The starting design is an 89-residue minibinder that lays its second and third helices across a mostly helical patch of adenylate kinase from the Parcubacteria group.

Target sequence: MIPKATTLMFLGRSGSGKDTQIEMLMKRPDFAGAIETNTGNMLREMAKKESILGKKVKEILETGGLMPGWLSFTAWESYLIDKAKGDEILFTAGSPRRMEEAELEDKALEFLGRPKPVGVYISVSREEAKKRLLLRKRGDDTEESIENRLSWFDENVLPIAEHYRKEGRLIEVDGEGSQEEVFGRLQKGIEDYFSNK

Starting binder: SAAEAFQRQVDRDLNGLAERAAARDGSPASQELVQEIELFHWVFSTHLGRQLAELRRRGASEEEVAAELRFKGRFVEFHKQFFTELIAQ

The two are predicted to dock like this:
Amino acid sequence: MIPKATTLMFLGRSGSGKDTQIEMLMKRPDFAGAIETNTGNMLREMAKKESILGKKVKEILETGGLMPGWLSFTAWESYLIDKAKGDEILFTAGSPRRMEEAELEDKALEFLGRPKPVGVYISVSREEAKKRLLLRKRGDDTEESIENRLSWFDENVLPIAEHYRKEGRLIEVDGEGSQEEVFGRLQKGIEDYFSNK
Amino acid sequence: SAAEAFQRQVDRDLNGLAERAAARDGSPASQELVQEIELFHWVFSTHLGRQLAELRRRGASEEEVAAELRFKGRFVEFHKQFFTELIAQ
Repeated sequence: MIPKATTLMFLGRSGSGKDTQIEMLMKRPDFAGAIETNTGNMLREMAKKESILGKKVKEILETGGLMPGWLSFTAWESYLIDKAKGDEILFTAGSPRRMEEAELEDKALEFLGRPKPVGVYISVSREEAKKRLLLRKRGDDTEESIENRLSWFDENVLPIAEHYRKEGRLIEVDGEGSQEEVFGRLQKGIEDYFSNK
Repeated sequence: SAAEAFQRQVDRDLNGLAERAAARDGSPASQELVQEIELFHWVFSTHLGRQLAELRRRGASEEEVAAELRFKGRFVEFHKQFFTELIAQ
């Protein structure tokens, strides 16, 4: 169903359920051998090194700071350097979060002889995402901090979805409803996208 | 060995690029580029070392090692081109 060497970049607001959806896809037998990138684990390994850069990465992780885009890209790529042998399917969440990262990822995959990535945007309305986040409110979350997070997504990630859409490389999935309903739409969206080529 | 010669060439290439970036103009952008080159150098060398050790444990042939070096070398060539372009800005 999905061609060899396909890369799926999952986009969605916090509360969209994208991580659950990736987990459900990864359980399918036809995705055996797929690689999921985990930028957090690579950054944690970087932070263990006795170097100026390792100490900087450790500091950012411990303070919950925002990783520079080039650091995030390198962490993403490290999974390819470590684990990719050629034509594995790749699932990515948590990258790209900036247009610069998306452009670098496009270029890197092409340079490696792989197709450009396909975005998978699991959408919920801003209002629905806010509702879900307020219901899960953790400790210090305020309505203002939730609004800032939602605005951050709109400012940084939606342009990436448009970048993929403009090039015909976007699968849009309605993320409202039960996990099973969303999964059905996700599978249908993937099937439709790759059947039309 | 071919793997040691390959790693020495990677070290020469990336250290050279970092020196060129550092010499550019001393700006914060130049210093950040040096850090970016050094990060890639560390990431690549760490993962190549792990993979070569695994190939050695399995008794891999010289052809298998050469194929791995060619595959991993594509990451280096992409980054050398990218860093060269950034230095020229």

Binder helix 2 runs from target W70 past M46 and T74 to D82. Helix 3 covers target F73, E77 and I81, reaching the A84 to G86 loop at one end and L104 at the other. All structures and outcomes here are computed predictions, untested by experiment.

Each step makes one substitution in the baseline, meaning the best binder so far. The first, H79W, is predicted to be very damaging. Binder H79 hydrogen bonds to target E77, and with tryptophan there the binder cannot be placed reliably. The larger ring probably does not fit where histidine meets the acid.

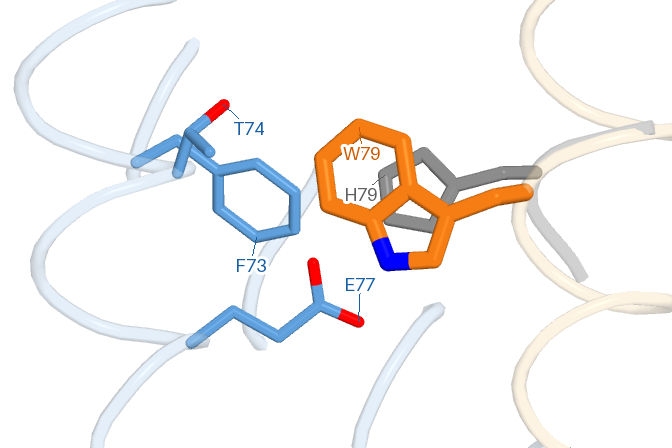
H79W laid onto the earlier design's pose, with the old side chain gray, the new one orange, and target F73, T74 and E77 blue. Dashes in these pictures mark polar contacts in a single prediction; only those that persist from model to model count as bonds in the text.

Predicted affinity is lower with F75M. The phenylalanine sits among target L80, I81, L112 and E77, whereas the methionine variant has no well-defined binding mode. Methionine is hydrophobic too, but a flexible chain may fill this space less well than a rigid ring.

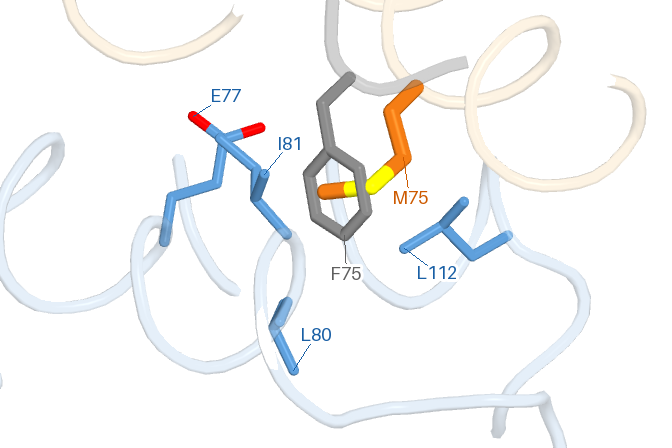
F75M beside target E77, L80, I81 and L112.

R74W is predicted to impair binding. Binder R74 lies against target L112 and hydrogen bonds to its backbone. The variant's placement is uncertain, but tryptophan plausibly lacks the reach and flexibility to make that bond.

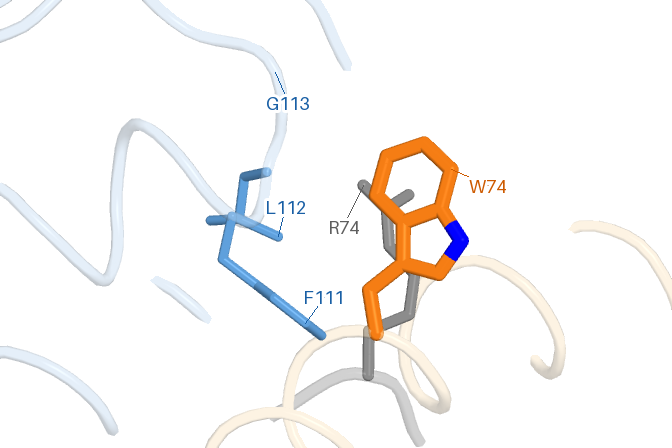
R74W with target F111, L112 and G113.

With F78V, predicted affinity is much lower. Binder F78 nestles between target F73, K107, A108 and F111, and no dependable complex emerges with valine. A short side chain presumably cannot span these residues.

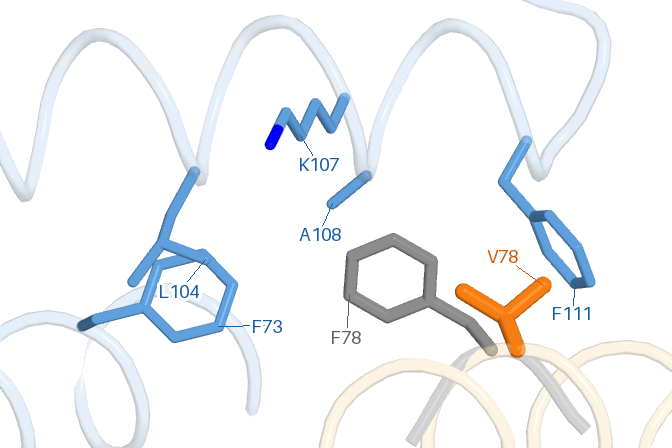
F78V overlaid on the earlier pose, near target F73, L104, K107, A108 and F111.

F75V is predicted to be very harmful. The ring that meets target L80, I81 and L112 is gone, and the binder's position is again unresolved. Valine may fare worse than methionine because it is shorter and its beta branch suits a helix poorly. The starting design is still the baseline.

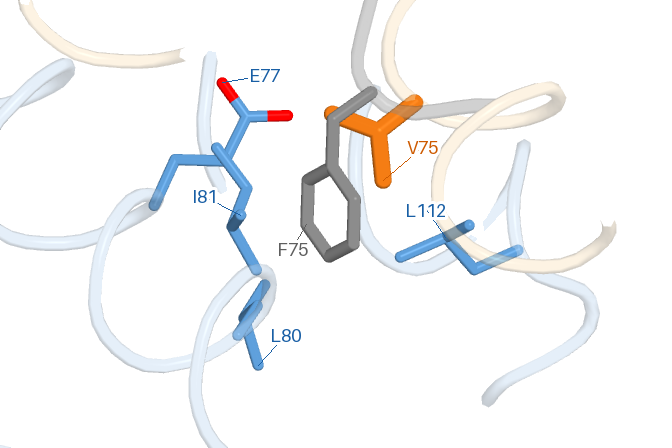
F75V among target E77, L80, I81 and L112.

Q35L is predicted to improve binding and becomes the baseline. The glutamine only grazes target L53 and W70, and the leucine only grazes W70, so direct contacts do not explain the gain. Elsewhere, binder R50 gains a salt bridge to target D82, and binder H79 meets target F73. Leucine may steady the helix or subtly change how it sits.

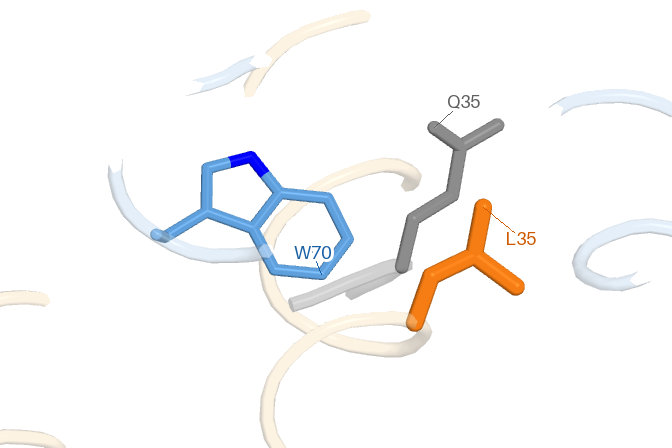
Q35L next to target W70.

On this baseline, F75I is predicted to impair binding severely. Isoleucine keeps contact with target I81 and L112 but loses E77 and L80. Taken with methionine and valine, this suggests that the site needs the reach and flat shape of the ring as well as its hydrophobicity.

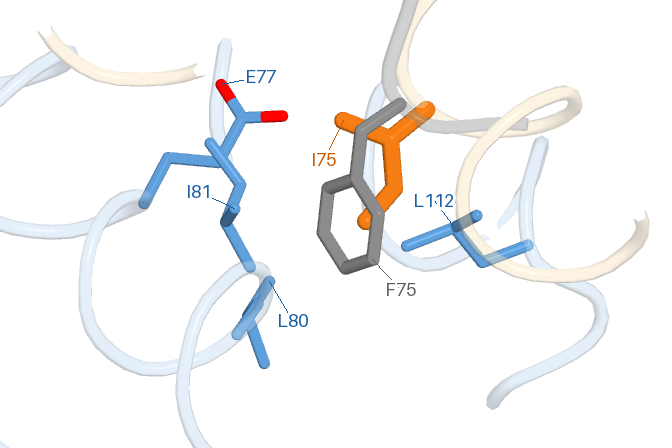
F75I with target E77, L80, I81 and L112.

F71Y is predicted to be tolerated, with essentially no change, and the baseline keeps F71. Both rings rest on target A84, K85 and G86, so the loop seems to have room for a hydroxyl. Binder R50 loses its salt bridge to target D82, and binder H79 its packing against target E77, at no evident cost.

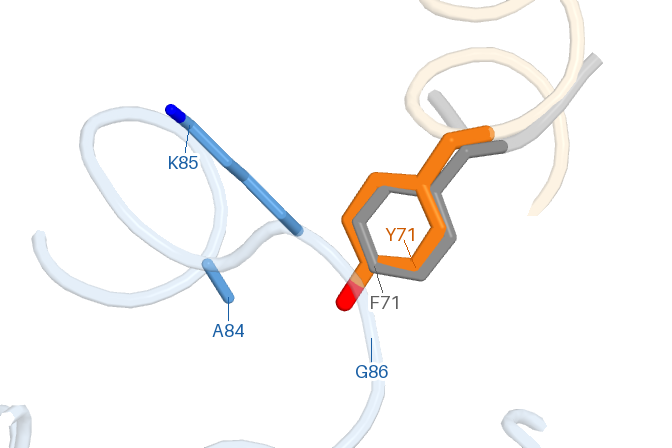
F71Y against target A84, K85 and G86.

Predicted affinity is higher with F82Y, which is carried forward alongside Q35L. Either ring leans on target L104, and no new hydrogen bond appears, so the contacts leave the reason open. A hydroxyl could suit a partly exposed spot while the ring keeps its hydrophobic contact.

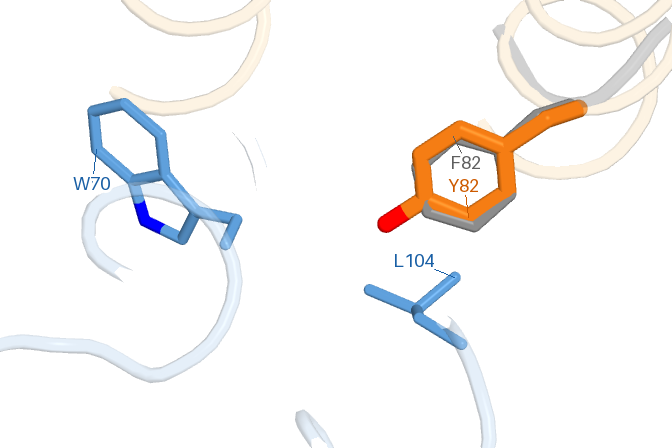
F82Y near target W70 and L104.

F71L is predicted to be highly damaging. Where phenylalanine covers target A84, K85 and G86, leucine reaches only K85. Alanine and glycine offer little side chain to grip, so a broad ring lying along the loop is probably the better match.

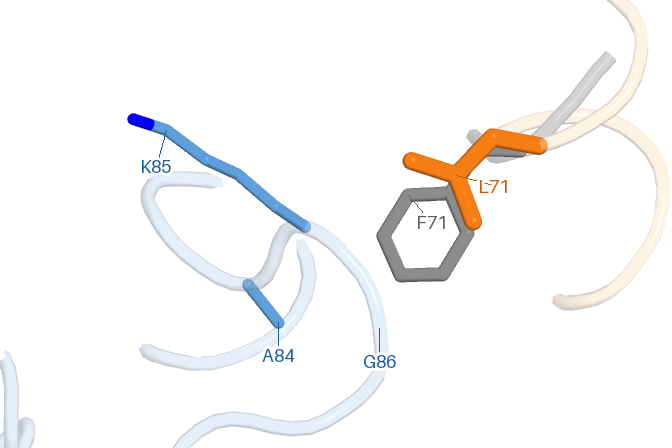
F71L beside target A84, K85 and G86.

V43H gives a much lower predicted affinity. Histidine touches target T74 and S78 just as valine does, but binder L39 loses target M46 while binder F78 picks up target L104. A larger, more polar residue may be nudging the helices out of their seat.

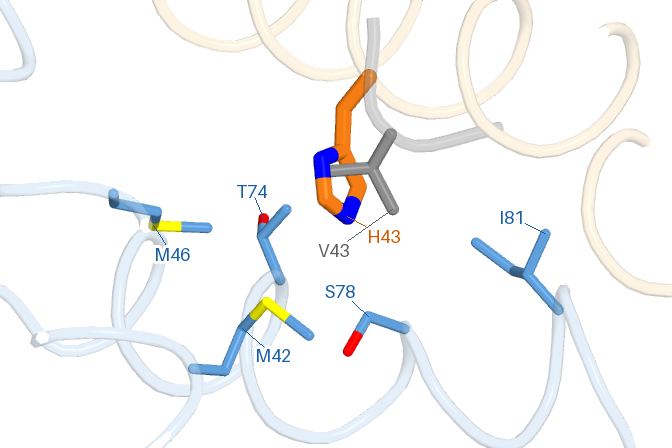
V43H with target M42, M46, T74, S78 and I81.

F78R is predicted to be severely harmful. The baseline ring is surrounded by target F73, K107, A108 and F111, while the arginine variant has no trustworthy placement. Arginine has the length that valine lacks, but brings a charge into a largely nonpolar site beside a lysine. Both results point to a need for hydrophobic bulk.

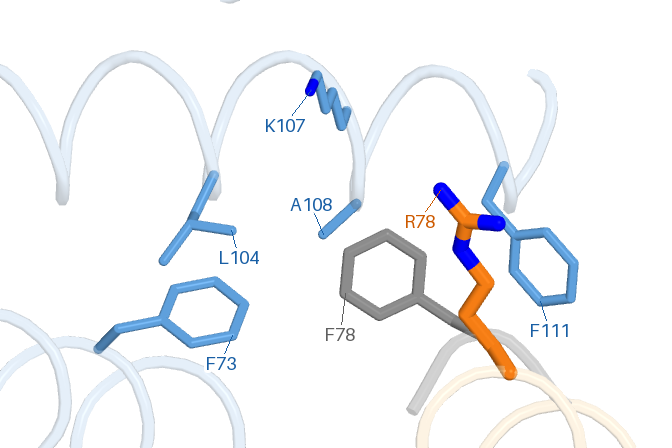
F78R among target F73, L104, K107, A108 and F111.

F71V is predicted to impair binding greatly. Valine gives up the target's A84 to G86 loop and makes no consistent contact of its own. Binder R74 also stops packing against target L112, as does binder H79 against target F73. With tyrosine tolerated and both aliphatic residues rejected, position 71 appears to need an aromatic ring.

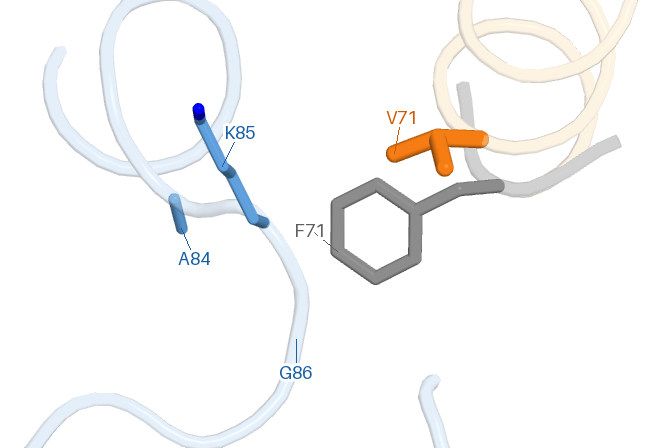
F71V facing target A84, K85 and G86.

Q51N is predicted to be advantageous and joins the baseline. Glutamine merely brushes target D82 and K85, whereas asparagine hydrogen bonds to D82. The amide is the same, so the shorter chain likely holds it in a better position with less flexibility to lose.

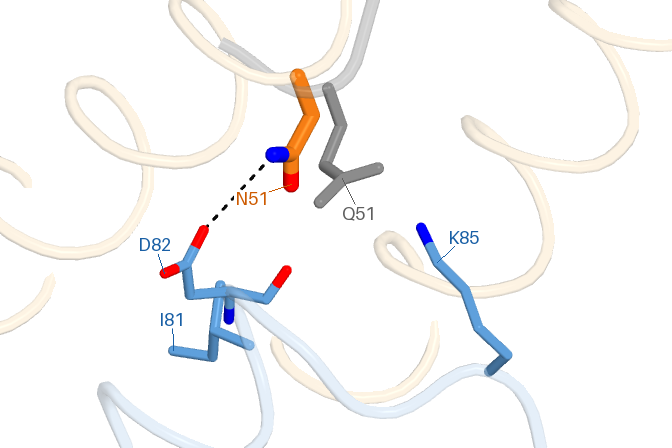
Q51N near target I81, D82 and K85.

L39T is predicted to be helpful and is kept. Leucine contacts target M46, L53, W70, L71 and T74, and threonine retains only L53 and W70. However, binder E32 gains a salt bridge to target K56, and binder W42 gains contact with target M42 relative to the baseline. The smaller residue may let its neighbours along helix 2 settle more favorably.

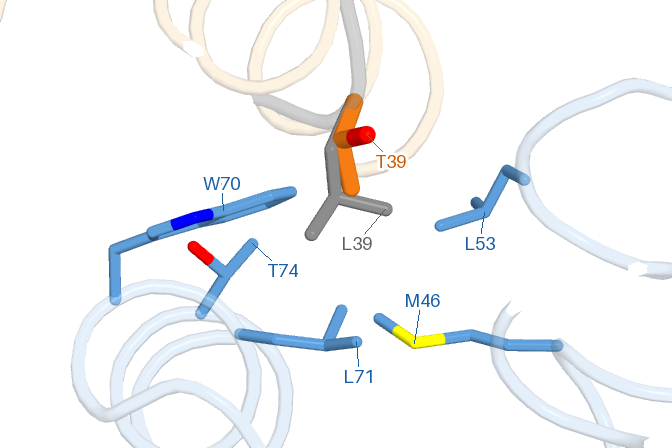
L39T with target M46, L53, W70, L71 and T74.

R74M is predicted to be harmless but no better, so R74 stays. Arginine hydrogen bonds to the backbone of target F111 and L112, while methionine keeps only the packing against L112. Those bonds therefore look dispensable on this baseline, and the earlier tryptophan result more likely reflects bulk or shape than a missing bond.

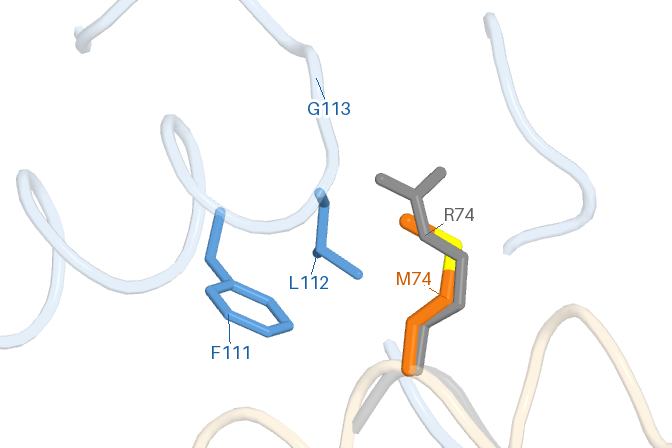
R74M beside target F111, L112 and G113.

The best design overall carries Q35L, L39T, Q51N and F82Y. Its predicted affinity is much higher than that of the start, and its interface is modelled with confidence.

Final binder: SAAEAFQRQVDRDLNGLAERAAARDGSPASQELVLEIETFHWVFSTHLGRNLAELRRRGASEEEVAAELRFKGRFVEFHKQYFTELIAQ

In this complex, binder L35 sits against target I52, L53, K56 and W70, a much fuller contact than when it is first introduced. Binder E68 forms a salt bridge with target K85, and binder N51 bonds to both the side chain and backbone of target D82.

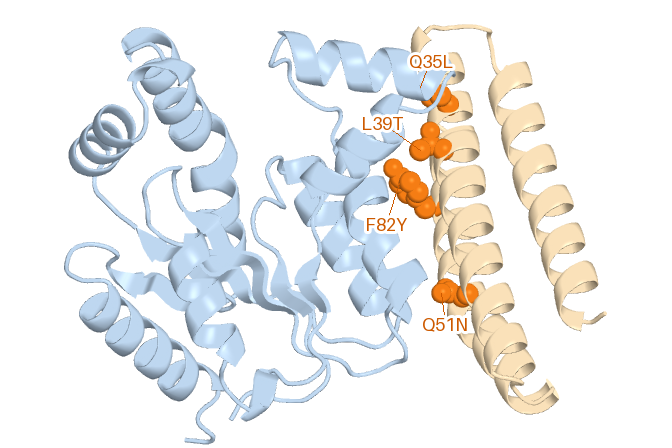
The whole final complex, with the target pale blue, the binder pale orange, and side chains that differ from the start as orange spheres.

For this target, the predictions favor a row of aromatic residues on binder helix 3: phenylalanine or tyrosine at 71 over the target's A84 to G86 loop, phenylalanine at 75 against target L80, I81 and L112, and phenylalanine at 78 between target F73 and F111. They also favor histidine over tryptophan at 79, facing target E77, and tyrosine at 82 by target L104. Binder position 74 takes a long, flexible side chain, either arginine or methionine.

On binder helix 2, they favor leucine at 35 near target W70, compact residues such as threonine at 39 and valine at 43, and asparagine at 51 to pair with target D82. The changes they disfavor are aliphatic replacements for the rings at 71, 75 and 78, arginine at 78, and bulkier rings at 43, 74 and 79.